The target is an ankyrin repeat protein from Micrococcales.

Target sequence: MVYPRAYFSAITNEAEFLADYEPSLARWADEDGSTLLMRALRNADPTSRVAIATRLLDDGADAAAATESHVNALHVLLSATAHDFTAEAPLLARLIDEGADINADSGSRWGTPLQTLSRTLKFSDETLGPFYDVLFARPGLDVTTPSSVGRSVTESAQAAIRRRADLLARCHAHTRTHAPR

Starting binder sequence: MTEEEKLKEEVLEWLVSEFELLVKRIGPGATLEELRDHVSIQVNRFPEIYEGLLEKAYEEVQRRLAAQ

Here is the predicted structure of the unmutated complex.
């Protein structure tokens, strides 16, 4: 049996993906709970990533899905090795709006999605700005509760202060704005 | 200092901090392989950045533990 090219969304461009794609594939997941949307979010080319993921979401992909290890679409997107952060910010916002858990804790290796992003030290705080804007616009973003990595997001930023001073500042501002009275 | 050299210093500081955190959680016998697993998401995605730095972080934390 020849598998449809659409299952290889991590390595295809949009035209290759669409060649044998059908909308019912948008809800497909493997035995570990990894979705076709998650595969698309691993695509190394940000243009293909956005195009394919948007098509899958348009066709009913479950943005809220998580693997058996609690890895969700946000973890996958925020762990990518290349980004067009400005062009991808609407995709990040859409994933959250369509139910991806912004605070999902996927164990000591991943932590929360923002911890995954913060640990990607190749990207400076300035570069990460468009994604920070999306994430910190969400009142439900939890930056104070320690995750399975052993730290909160705030503490993670402090531990990498030379690289994550803006993240730390945003964490403090978020806490002040959303602290209980 | 080059951008690459600055990044490697910042990565080394982060790795030392991560290994100290790992030691607090699983004890002073935490190994280099356990550190590698702990940061495997980053190491596997950006291997050039981490080359040699895991070993340096391990040695630094071992030195700190021996000084206690």

Every structure and binding outcome here is computed rather than measured.

What does E18→Q do to the binder?

Prediction: Binding is much weaker, and no reliable pose emerges. On the binder's first helix, E18 forms salt bridges with target R119 and R151. Glutamine is similar in size but neutral, so the charge probably matters.

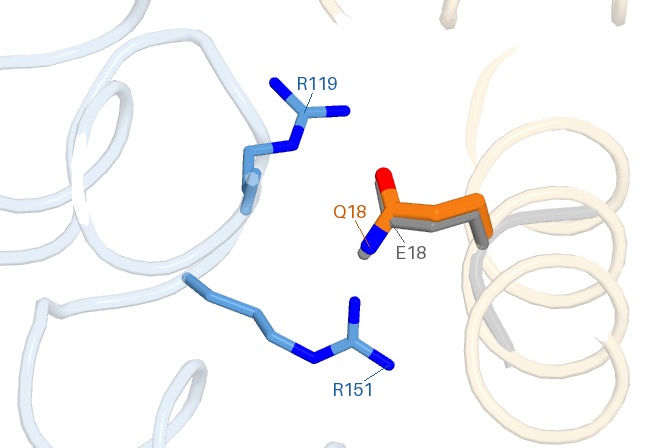
E18→Q overlaid on the starting pose near target R119 and R151, with the old side chain gray, the new one orange and the target's residues blue. Only one of the repeated predictions is pictured each time, with dashes for its possible hydrogen bonds; the description keeps to bonds found in a majority of the models.

How does F46→L fare?

Prediction: It ranks about level with the incumbent, the best design so far, which stays. Binder F46, in the loop after the second helix, rests against target T81, T120 and K122. Leucine loses T120 but keeps the others, so a smaller hydrophobic side chain seems sufficient.

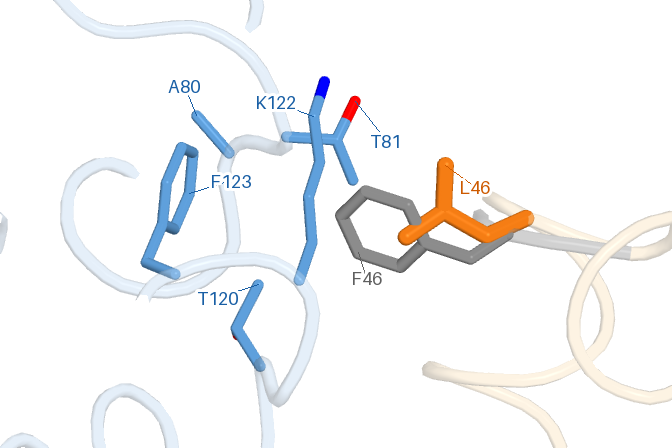
F46→L beside target T81, T120 and K122.

What about E10→A/E18→K?

Prediction: Computed binding drops sharply, leaving the pose uncertain. Binder E10, on the first helix, lies against target R162 and forms a salt bridge with R163. Alanine removes that charge, while lysine at 18 would face target R119 and R151 with a like charge. Either could hurt.

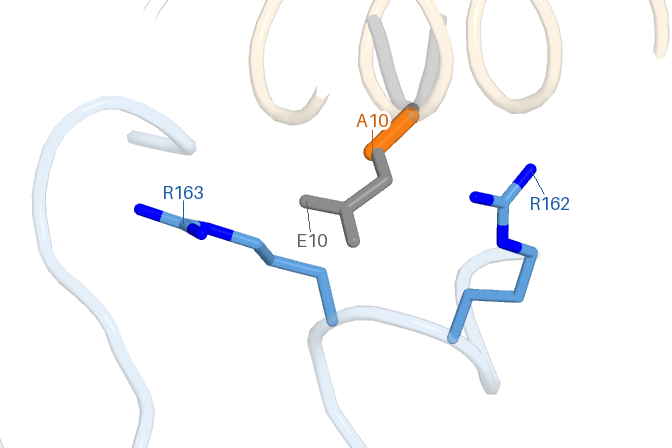
E10→A overlaid on the incumbent's pose near target R162 and R163.

Where does F46→M/Y50→W land?

Prediction: This variant ranks far worse and has no dependable pose. In the binder's loop, methionine replaces the ring against target T81, T120 and K122, and tryptophan enlarges a residue that only grazes target R119. Since leucine is tolerated at 46, suspicion leans toward tryptophan, but neither is tested alone.

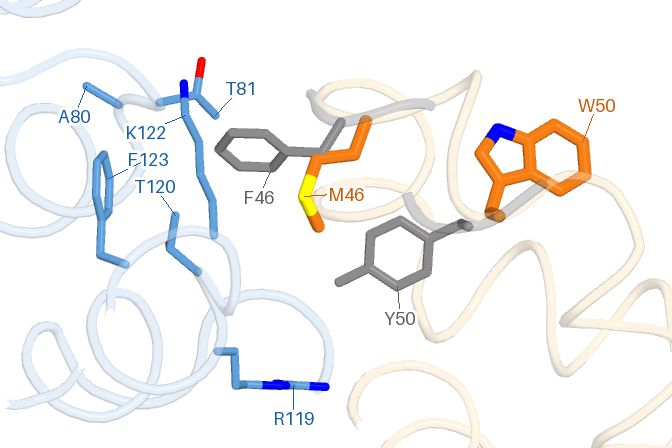
F46→M/Y50→W near target T81, R119, T120 and K122.

What happens with L7→I/V39→S?

Prediction: It is expected to bind much worse, with no clear placement. Binder L7 nestles against target L121, K122 and R163, while V39, on the second helix, just brushes target R119. Isoleucine's branching may fit poorly, or polar serine may loosen the binder's own packing.

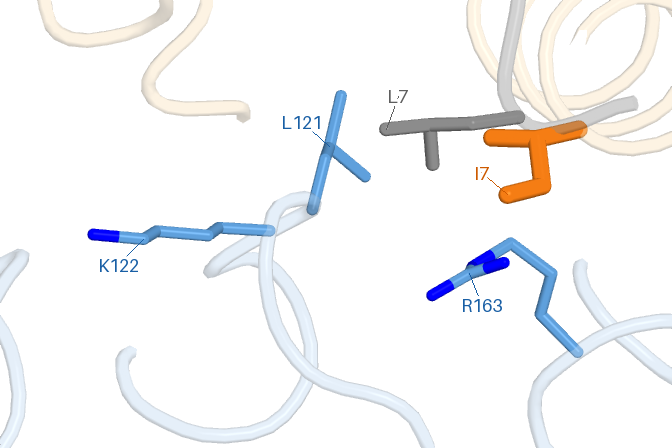
L7→I beside target L121, K122 and R163.

Does E9→D change anything?

Prediction: The ranking is essentially unchanged, and the incumbent stays. On the binder's first helix, the shorter aspartate keeps the salt bridge to target R162, although binder E13 stops packing against that arginine. Either acid appears to serve here.

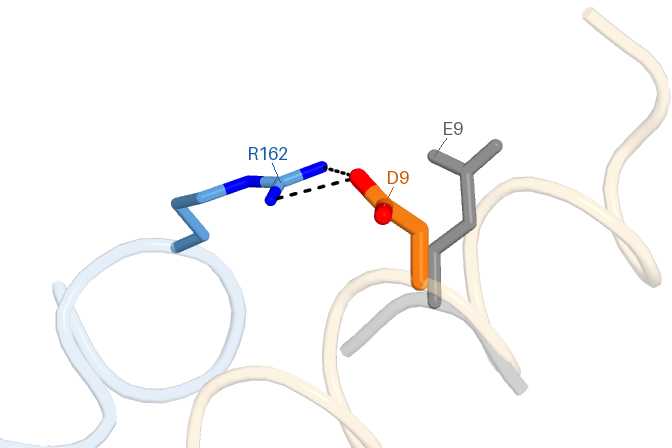
E9→D beside target R162.

And E10→Q on its own?

Prediction: Computed binding goes down, and the pose becomes unreliable. Glutamine could still lie along target R162 and R163, but it cannot form the salt bridge to R163. As at binder position 18, charge seems to count.

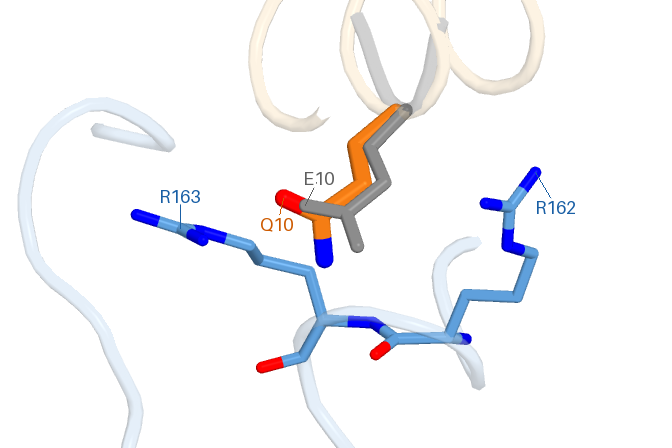
E10→Q overlaid on the incumbent's pose near target R162 and R163.

What comes of R25→P/S40→G?

Prediction: The variant ranks worse, without a trustworthy pose. Binder R25 hydrogen-bonds to the backbone of target V149, which proline's side chain cannot do, and S40 only skims target R109. Proline and glycine also tend to destabilize helices, so the binder's fold may suffer.

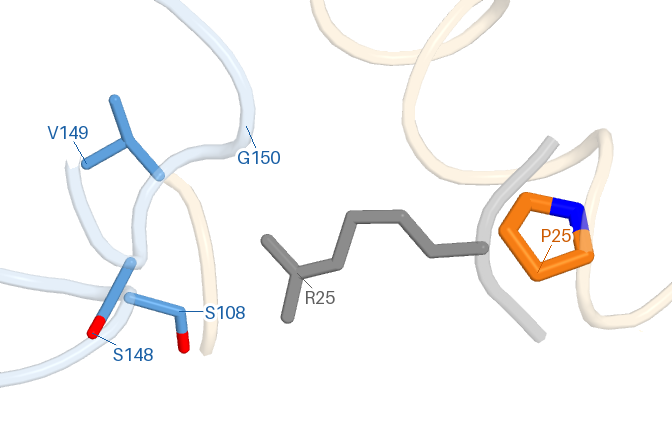
R25→P overlaid on the incumbent's pose near target S148, V149 and G150.

How does E10→P/L21→A compare?

Prediction: Binding is far weaker, and the binder finds no convincing position. Proline removes the acid facing target R162 and R163 and may kink the first helix. Farther along it, alanine trims the leucine that covers target G150 and R151. Their separate costs are unknown.

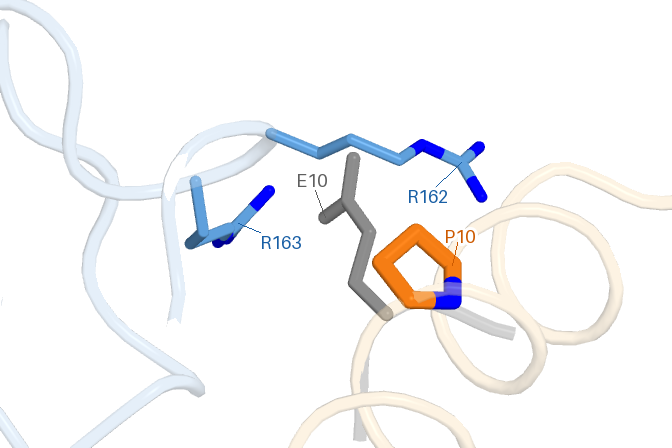
E10→P overlaid on the incumbent's pose near target R162 and R163.

What is the effect of K6→E/E34→D?

Prediction: Computed binding rises sharply, and this variant becomes the incumbent. Neither binder position had a steady target contact. Now E6 grazes target R162, D34 still makes no lasting contact, and binder R25 settles against target G150. These small shifts hardly explain the gain. Swapping a positive charge for a negative one near an arginine-rich surface may help, but the replacements are only tested together.

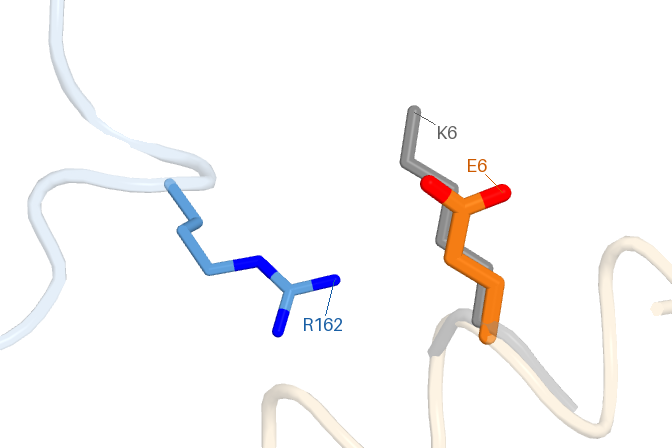
K6→E near target R162.

What does H38→N/I41→R do?

Prediction: It ranks far below the incumbent, with its pose in doubt. On the binder's second helix, H38 hydrogen-bonds to target R119, and I41 sits against target R109 and W110. Asparagine may miss that bond, and arginine would bring positive charge close to R109.

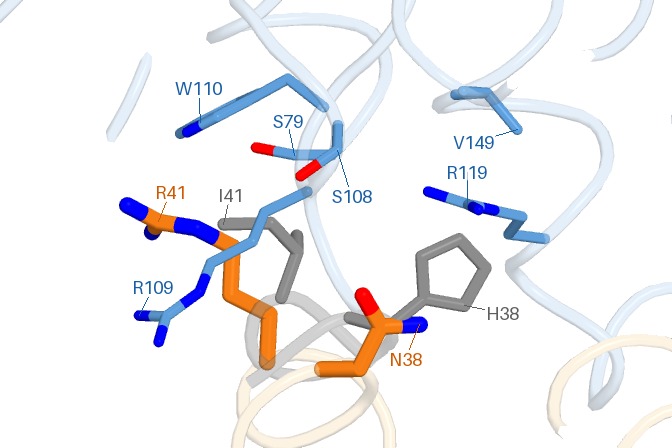
H38→N/I41→R near target R109, W110 and R119.

Does Y50→F make a difference?

Prediction: The binder is expected to bind much worse. In the incumbent, its Y50 hydrogen-bonds to the backbone of target R119. Phenylalanine lacks the hydroxyl and makes no steady target contact, and binder R25 also slips off target G150. The hydroxyl appears important in this design.

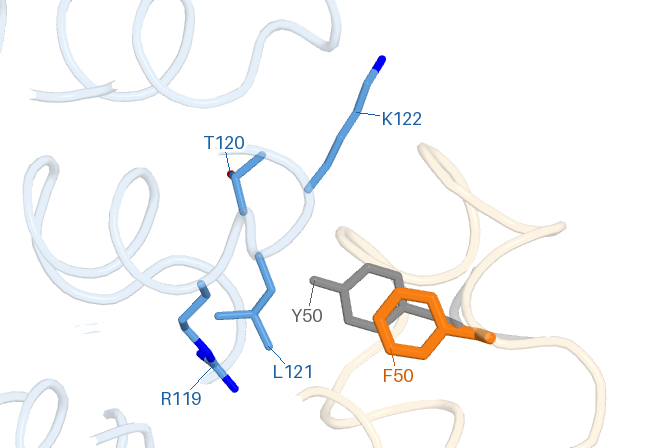
Y50→F near target R119, T120, L121 and K122.

How about W14→F/L21→F?

Prediction: Binding is weaker. On the binder's first helix, F14 keeps tryptophan's contacts with target R119 and L121 but loses A160. F21 still covers target G150 and R151, though binder R25 leaves G150. The smaller ring at 14 may fill its site less well, or the larger residue at 21 may crowd its neighbours.

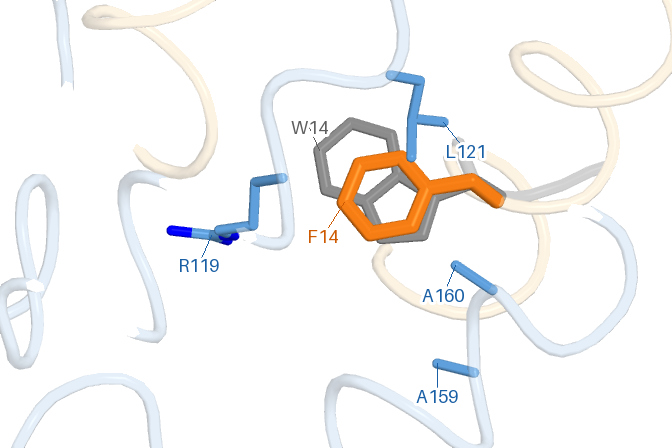
W14→F beside target R119, L121 and A160.

What follows from I41→V?

Prediction: Computed binding goes up, and the replacement is carried forward. Binder V41 touches target R109 and W110 just as isoleucine did, while binder R25 loses its contact with target G150. The smaller side chain may fit more comfortably, but the contacts do not explain the gain.

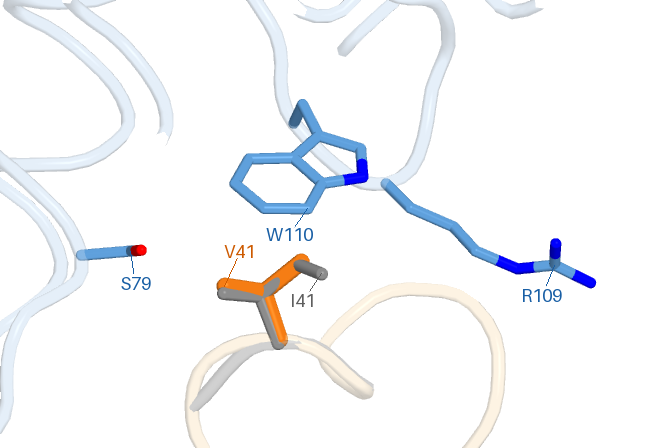
I41→V beside target R109 and W110.

Where does R25→H/I49→A rank?

Prediction: It ranks much worse and yields no credible pose. Histidine may be too short to reach the backbone of target V149 as binder R25 does. In the binder's loop, alanine removes most of the side chain that leans on target K122.

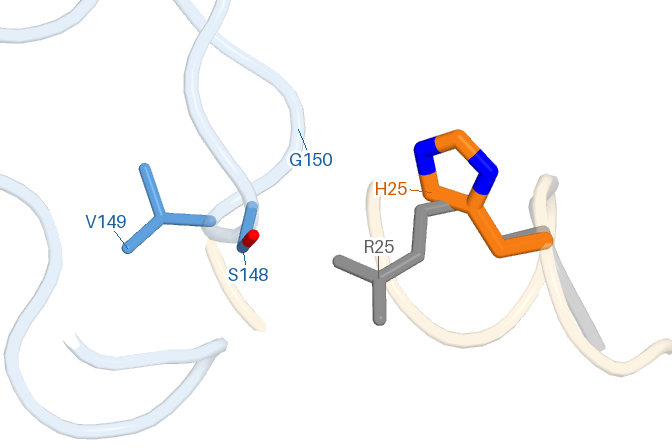
R25→H near target S148, V149 and G150.

What happens with W14→Q/R45→D?

Prediction: Computed binding falls steeply, and the pose is unresolved. Glutamine gives up the broad ring that binder W14 lays against target R119 and L121. On the second helix, binder R45 hydrogen-bonds to the side chain and backbone of target S79 and touches T81, probably beyond aspartate's reach. Even on this arginine-rich target, an added acid guarantees nothing.

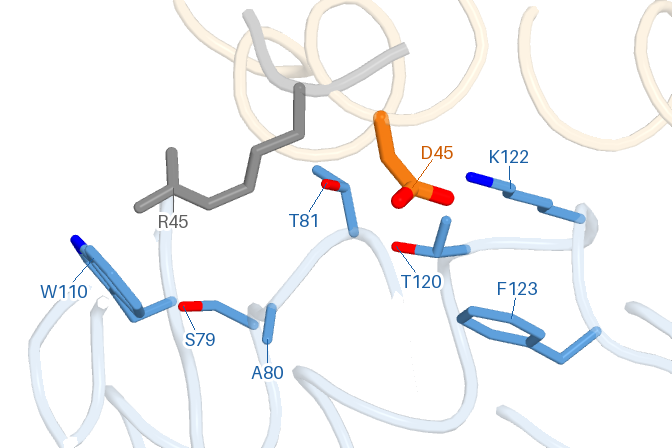
R45→D near target S79, A80 and T81.

How does K8→R/N44→E fare?

Prediction: It ranks better and takes over as the incumbent. Neither binder position, one on each of the first two helices, steadily touches the target before or after. Binder R25 regains target G150, while Y50 loses its hydrogen bonds to the backbone of target R119 and L121, so those bonds are not always needed. The contacts leave the gain unexplained, though helix stability or the added negative charge could contribute.

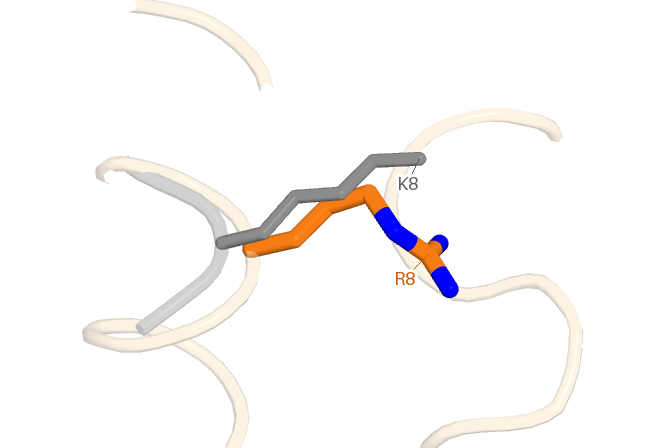
K8→R, with no target residue close enough to be drawn.

What about L21→D/D37→Y?

Prediction: Binding is much weaker. Binder D21 touches target R151 but loses G150, and Y37, on the second helix, merely rests against target R109 where aspartate formed a salt bridge. Binder S17 also loses its backbone hydrogen bond to target R151, E18 its salt bridge to target R119, and H38 a hydrogen bond to R119. The pair appears to unsettle the middle of the interface.

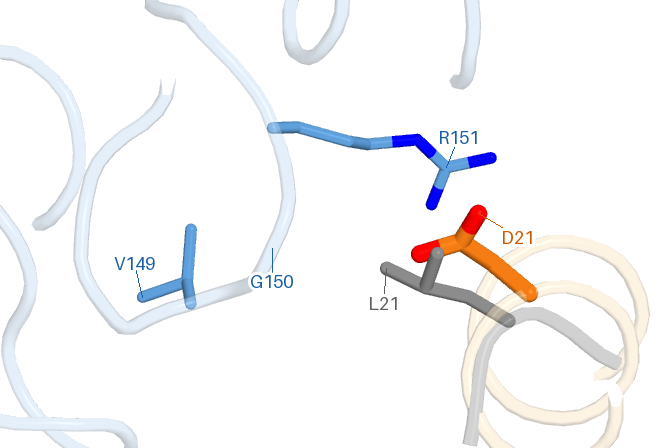
L21→D beside target V149, G150 and R151.

The best design overall carries K6→E/K8→R/E34→D/I41→V/N44→E. It has a confidently modelled interface and is predicted to bind far better than the starting binder.

Final binder sequence: MTEEEELREEVLEWLVSEFELLVKRIGPGATLEDLRDHVSVQVERFPEIYEGLLEKAYEEVQRRLAAQ

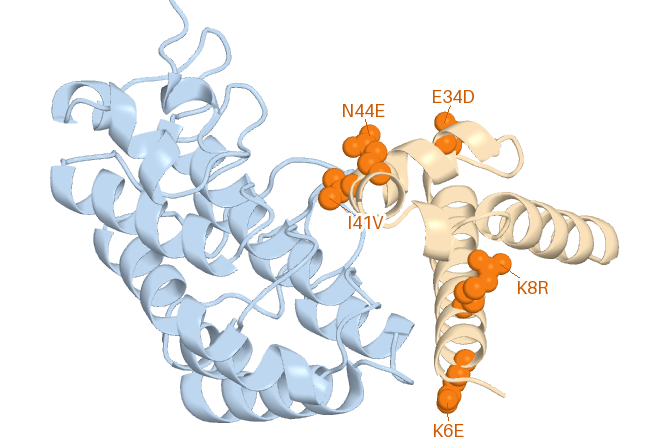
The final complex, with the target pale blue, the binder pale orange and the side chains that differ from the start as orange spheres.

The predictions favor a binder that meets this target's arginines with acids. Binder E18 pairs with target R119 and R151, and E10 with R162 and R163, and glutamine ranks worse at either position. Binder D37 pairs with target R109, while E13 and either acid at 9 engage R162.

Among these charges, the favored designs keep hydrophobic side chains: binder L7, V11 and W14 around target L121, L21 over G150 and R151, valine in preference to isoleucine at 41 against R109 and W110, and F46 and I49 by K122, with leucine tolerated at 46. Hydrogen bonds run from binder S17 to target R151, R25 to V149, H38 to R119 and R45 to S79. Tyrosine is preferred over phenylalanine at binder position 50, although its bonds come and go.

The predictions argue against neutralizing the acids at binder positions 10 and 18. More tentatively, since the evidence comes from paired replacements, they also disfavor positive charge facing the target's arginines, proline or glycine within the helices, and small or polar substitutes for the hydrophobic contacts. The favored replacements are modest ones, mostly at the edge of the interface or away from it, that leave this network in place.